Student: How does a binder cover a site where exposed leucine, valine and methionine side chains lie among polar loops and acidic residues? That is the problem facing this nanobody, whose target is a phosphoesterase from Spirochaetales.

The target sequence is MKFFVLSDIHGSYEDLKRCKEIIDSEDGDGVIICGDYLNHGPRNAIPAGYNPGDCAGLLNSFKDKIISVRGNCDSEVDQMLLEFPVLESHTRLYVFGNGTGAQSPNKRTCMVFIHHGHLFDRESLLKNNPAGTVFIQGHTHVPLLEVQEGSLFFNPGSISIPKTETGKTFGVIETVQSGVRMQLRNLENKILKELVFHPANR

The starting nanobody is DVQLVESGGGLVQPGGSLRLSCAASESSFFIGINAWYRQGPGEQRELVAVITSGGYTKYADSVKGRFTISRDNAKNMVYLLMSNLRPEDTAVYYCNRDHHGPWGQGTQVTVSS

Tutor: It has to bury nonpolar surface without leaving polar groups short of partners. Numbering is sequential along each chain, with no antibody scheme. At the start, binder I33, L47, V50, Y56 and K58 gather around a helical patch formed by target V77, M80 and L81. Binder I33 also reaches target L38 and P52, while binder T52 meets target G53 and L81. All the structures and outcomes we discuss are computed predictions, assessed at the interface rather than measured.

Student: What does V50D do in CDR2?

Tutor: It is predicted to be very harmful. Binder V50 rests against target V77, M80 and L81, and with aspartate the complex cannot be modelled reliably. The likely cost is stripping water from a charge among nonpolar side chains.

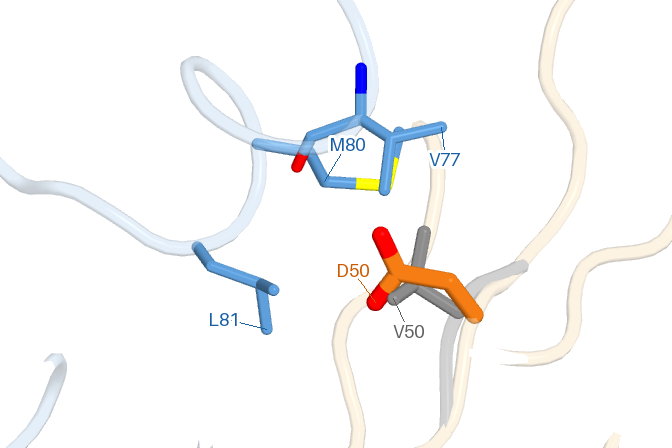
V50D laid onto the earlier pose near target V77, M80 and L81, with the old side chain gray, the new one orange and target residues blue. Throughout, dashed lines are the polar contacts of just the one model drawn; only those that persist from model to model count as bonds in the text.

Student: And G54N, in the same loop?

Tutor: This one is predicted to be helpful. Glycine has no consistent contact, whereas asparagine hydrogen-bonds to target N51 and D54 and lies against target G53. An amide can both donate and accept hydrogen bonds, which probably suits this polar edge. G54N enters the working design.

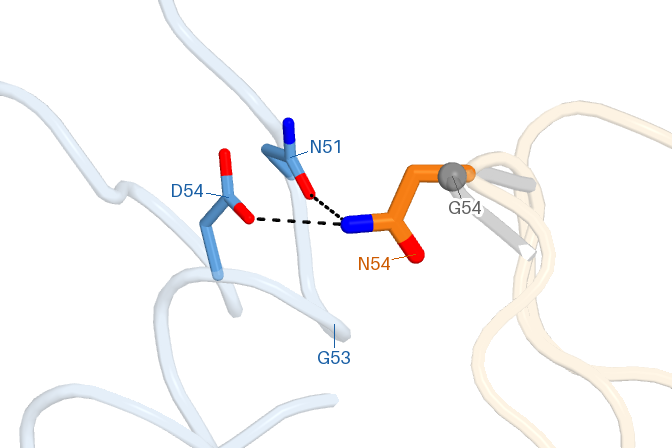
G54N beside target N51, G53 and D54.

Student: How does D98S fare in CDR3?

Tutor: It is predicted to be helpful, and is kept. Aspartate hydrogen-bonds to target N39, while serine only grazes target V77. Losing a bond does not explain a gain, though shedding a negative charge near an acidic surface might.

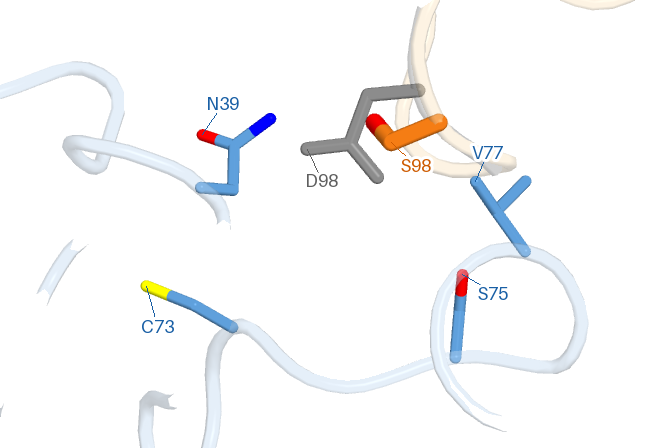
D98S with target N39, C73, S75 and V77.

Student: What about A35F, at the end of CDR1?

Tutor: The prediction is that it is severely harmful. Alanine just brushes target V77, and the phenylalanine candidate has no dependable placement. There may be room here for a methyl group but not a ring.

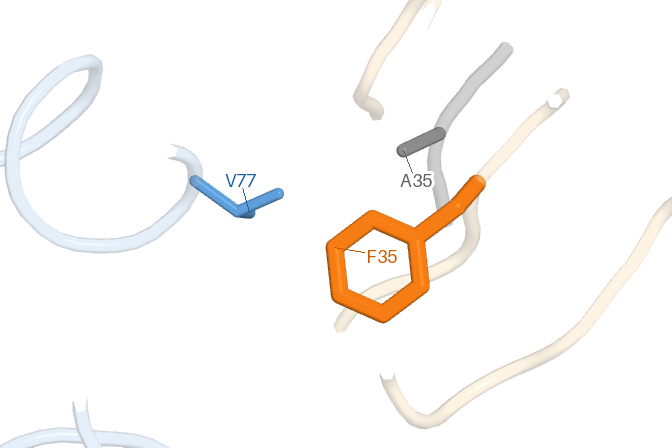
A35F next to target V77.

Student: Suppose CDR2 takes Y56I?

Tutor: That is predicted to be helpful, so it joins G54N+D98S in the working design. By this stage the tyrosine lies against target G53, and isoleucine does the same. A compact, branched side chain may fit more easily, but the contacts leave the reason open.

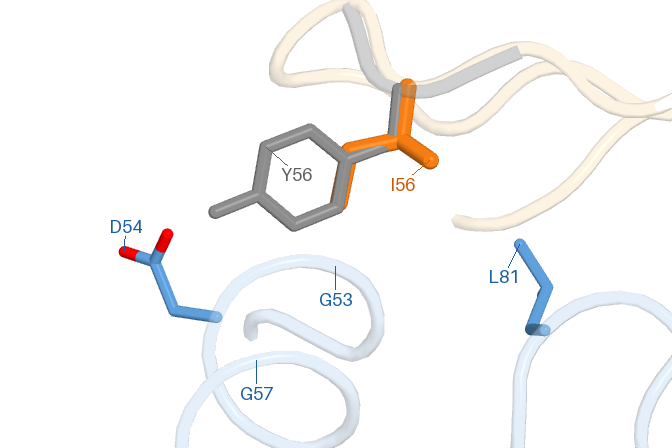
Y56I with target G53, D54, G57 and L81.

Student: What happens with I33F+N54Y+S98Y, one substitution in each CDR?

Tutor: Together they are predicted to be very harmful. In the working design, binder I33 nestles against target L38, P52 and L81, binder N54 hydrogen-bonds to target D54, and binder S98 skims target N39. With the aromatic replacements, no convincing complex emerges. Crowding is plausible, but no single substitution can be blamed.

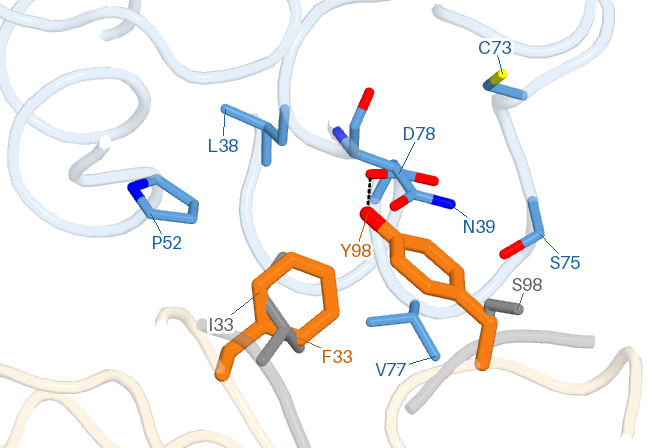
I33F and S98Y with target L38, N39, P52 and V77.

Student: And V50K?

Tutor: It is predicted to be strongly harmful. Valine's fit against target V77, M80 and L81 gives way to an uncertain pose. Both charges have now failed at this position, suggesting that the patch needs a nonpolar partner despite the acidic residues nearby.

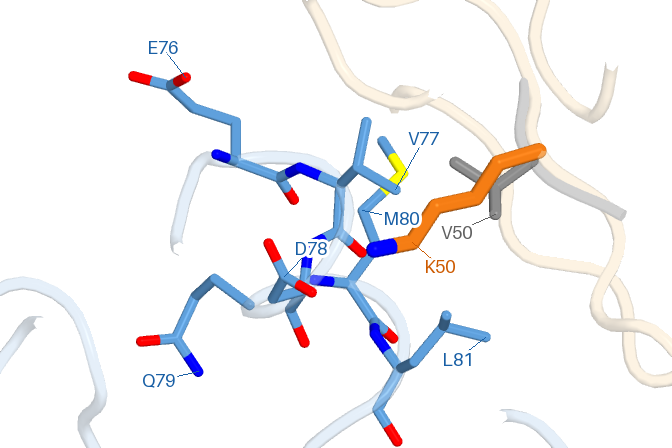
V50K laid onto the earlier pose, with target E76 through L81.

Student: How about I33Y+N54Y+K58E?

Tutor: This candidate is predicted to be very harmful. It alters binder I33's nonpolar contacts, removes the amide that bonds to target D54, and reverses the charge of binder K58, which leans on target M80. The nanobody can no longer be placed with confidence, and the effects of bulk and charge cannot be separated.

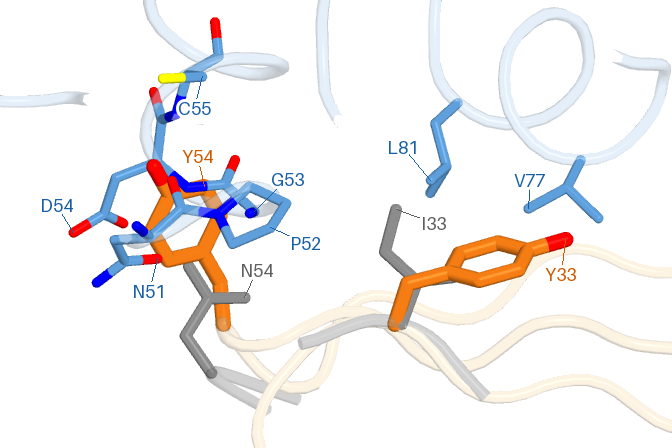
N54Y and I33Y laid onto the earlier pose, near target P52, G53, D54 and L81.

Student: What does F29Y change in CDR1?

Tutor: It is predicted to be harmless, leaving things about level. Neither ring holds a contact with the target, so the added hydroxyl has no evident partner. Binder H99 picks up a contact with target C73, without clear benefit. The working design keeps F29.

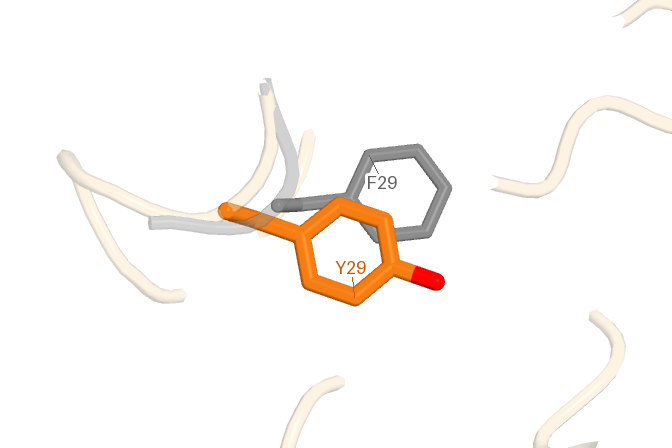
F29Y, with no target residue close enough to draw.

Student: And G32Y, further along that loop?

Tutor: Here the predicted effect is very harmful. Glycine lightly touches target Y50 and P52, and tyrosine leaves no trustworthy pose. The ring may obstruct this close approach, or the loop may need glycine's backbone freedom.

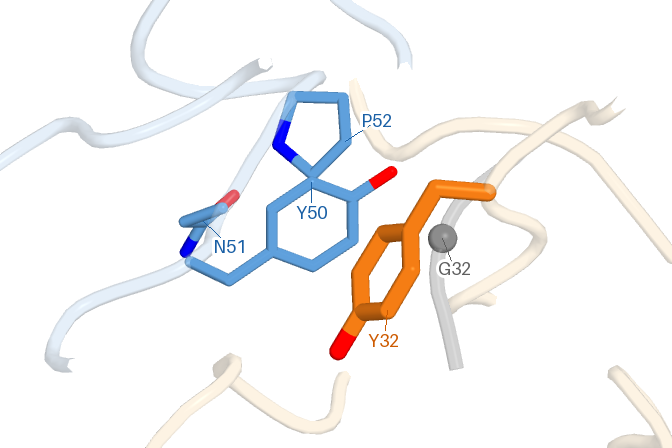
G32Y beside target Y50, N51 and P52.

Student: What comes of G32S+A35F+Y59G?

Tutor: The combination is predicted to be severely harmful. The original contacts are all light: binder G32 with target Y50 and P52, binder A35 with target V77, and binder Y59, in CDR2, with target M80. Afterwards the arrangement is unresolved. A35F fails alone and could suffice, so we learn little about the other two.

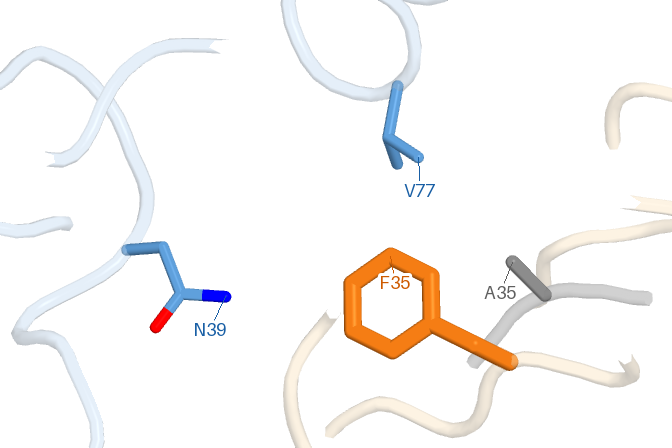
A35F with target N39 and V77.

Student: What about T52L in CDR2?

Tutor: It is predicted to be very harmful. Threonine spans target G53 and L81, but leucine keeps only L81. Binder I33 also loses target L81, and binder I56 loses target G53. A new hydrogen bond from binder R97 to target H40 does not compensate. The larger side chain probably pushes its neighbours out of position.

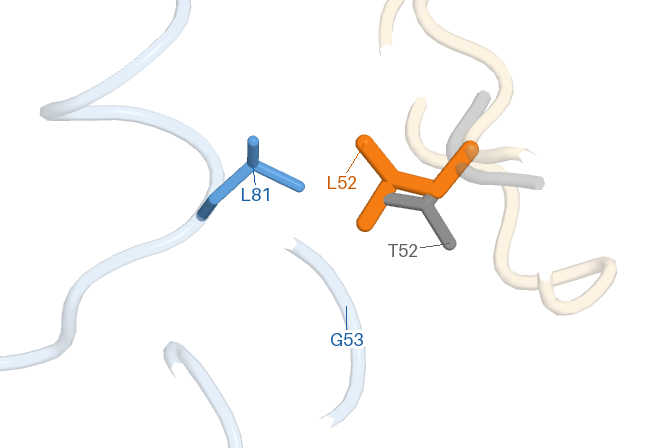
T52L with target G53 and L81.

Student: And T52S+R97V+S98D?

Tutor: That is predicted to be harmful, though less so. Binder S52 keeps target L81 but loses target G53, as does binder I56 its G53 contact. In CDR3, valine gives up arginine's glancing contacts with target N39 and H40, while the restored aspartate meets N39 with a backbone hydrogen bond. Binder S53 gains hydrogen bonds to target N51 and the G53 backbone, and touches target P52. Undoing D98S may contribute to the decline, but it is not isolated here.

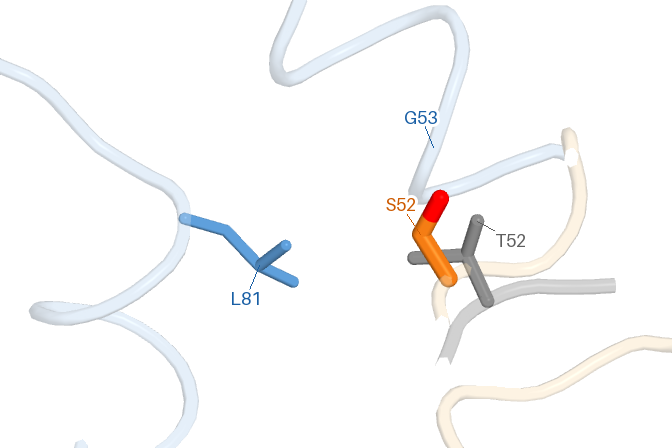
T52S with target G53 and L81.

Student: How does I56T+K58I+R97S compare with the working design?

Tutor: It is predicted to be strongly harmful. Binder T56 and S97 lack the contacts of their predecessors. Binder I58 reaches target L81 as well as M80, but binder V50 loses M80. Binder S53 makes the same gains as in the previous candidate. Disturbed central packing may outweigh these additions, although the responsible substitution is unclear.

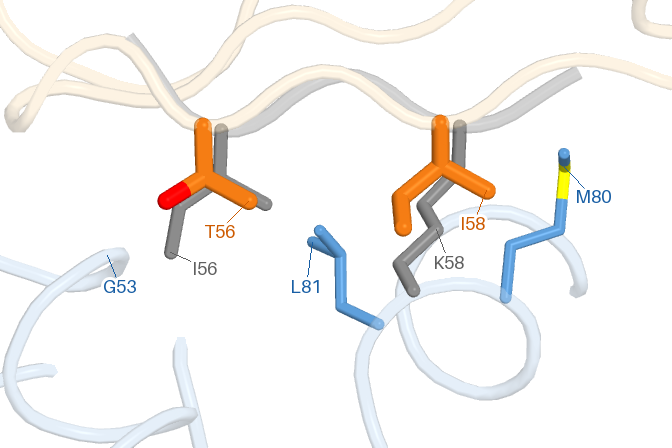
K58I and I56T with target G53, M80 and L81.

Student: What does N54P do?

Tutor: Proline is predicted to be very harmful here. Asparagine's hydrogen bond to target D54 and its contact with target G53 disappear, and binder I56 also leaves G53. Binder R97 gains a bond to target H40, again without rescue. Proline cannot donate a hydrogen bond, and its rigid backbone may distort the turn.

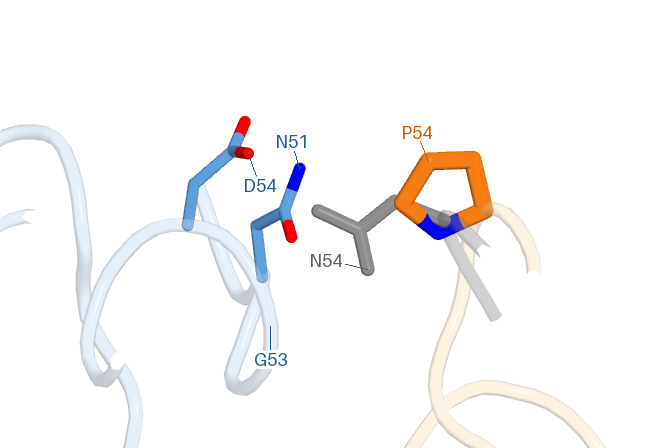
N54P near target N51, G53 and D54.

Student: And S28N+S53D+G101E?

Tutor: This set is predicted to be helpful and is carried forward. Binder S53, in CDR2, has no stable contact in the working design, whereas aspartate settles against target N51 and P52 and hydrogen-bonds to the backbone of target G53. Binder positions 28 in CDR1 and 101 in CDR3 stay unengaged. Binder H99 gains target C73 and binder H100 gains target P42, while binder I56 loses target G53. S53D is a tempting explanation, but it never appears alone, and serine makes similar contacts in two losing candidates.

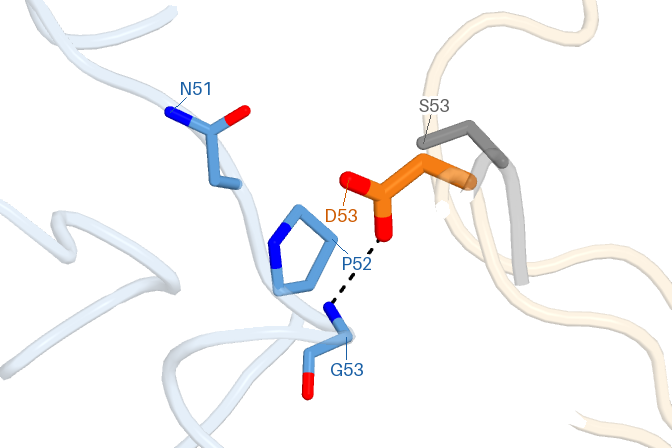
S53D with target N51, P52 and G53.

Student: Where does that leave the design?

Tutor: The best overall carries S28N+S53D+G54N+Y56I+D98S+G101E. It is predicted to be far better than the start, with a confidently modelled interface.

Its sequence is DVQLVESGGGLVQPGGSLRLSCAASESNFFIGINAWYRQGPGEQRELVAVITDNGITKYADSVKGRFTISRDNAKNMVYLLMSNLRPEDTAVYYCNRSHHEPWGQGTQVTVSS

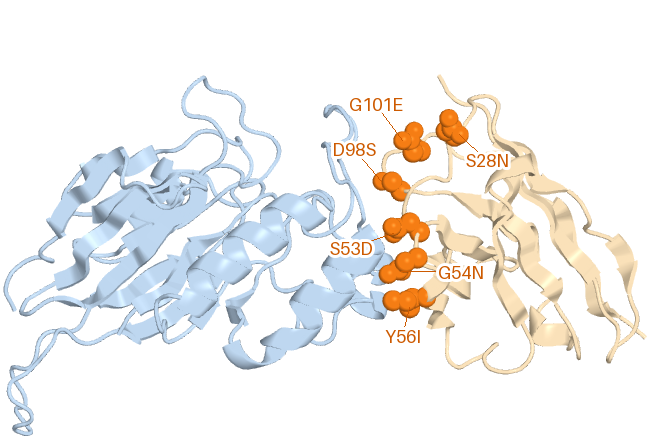
The whole final complex, with the target pale blue, the binder pale orange and side chains that differ from the start as orange spheres.

Student: So what does this target want from a binder?

Tutor: The predictions favor a snug nonpolar centre, with binder I33, L47 and V50 covering target L38, P52, V77, M80 and L81, and binder K58 also resting on M80. They favor threonine at binder 52, spanning target G53 and L81, and asparagine at binder 54, hydrogen-bonding to target D54. Isoleucine is preferred to tyrosine at binder 56, and serine to aspartate at 98, for less certain reasons. Binder D53, H99 and H100 extend the interface, although D53 is supported only as part of a set.

They disfavor either charge at binder 50, aromatic bulk at 32 or 35, leucine at 52 and proline at 54. Extra contacts at the rim appear to be a poor trade when they come with disturbed packing against target M80 and L81.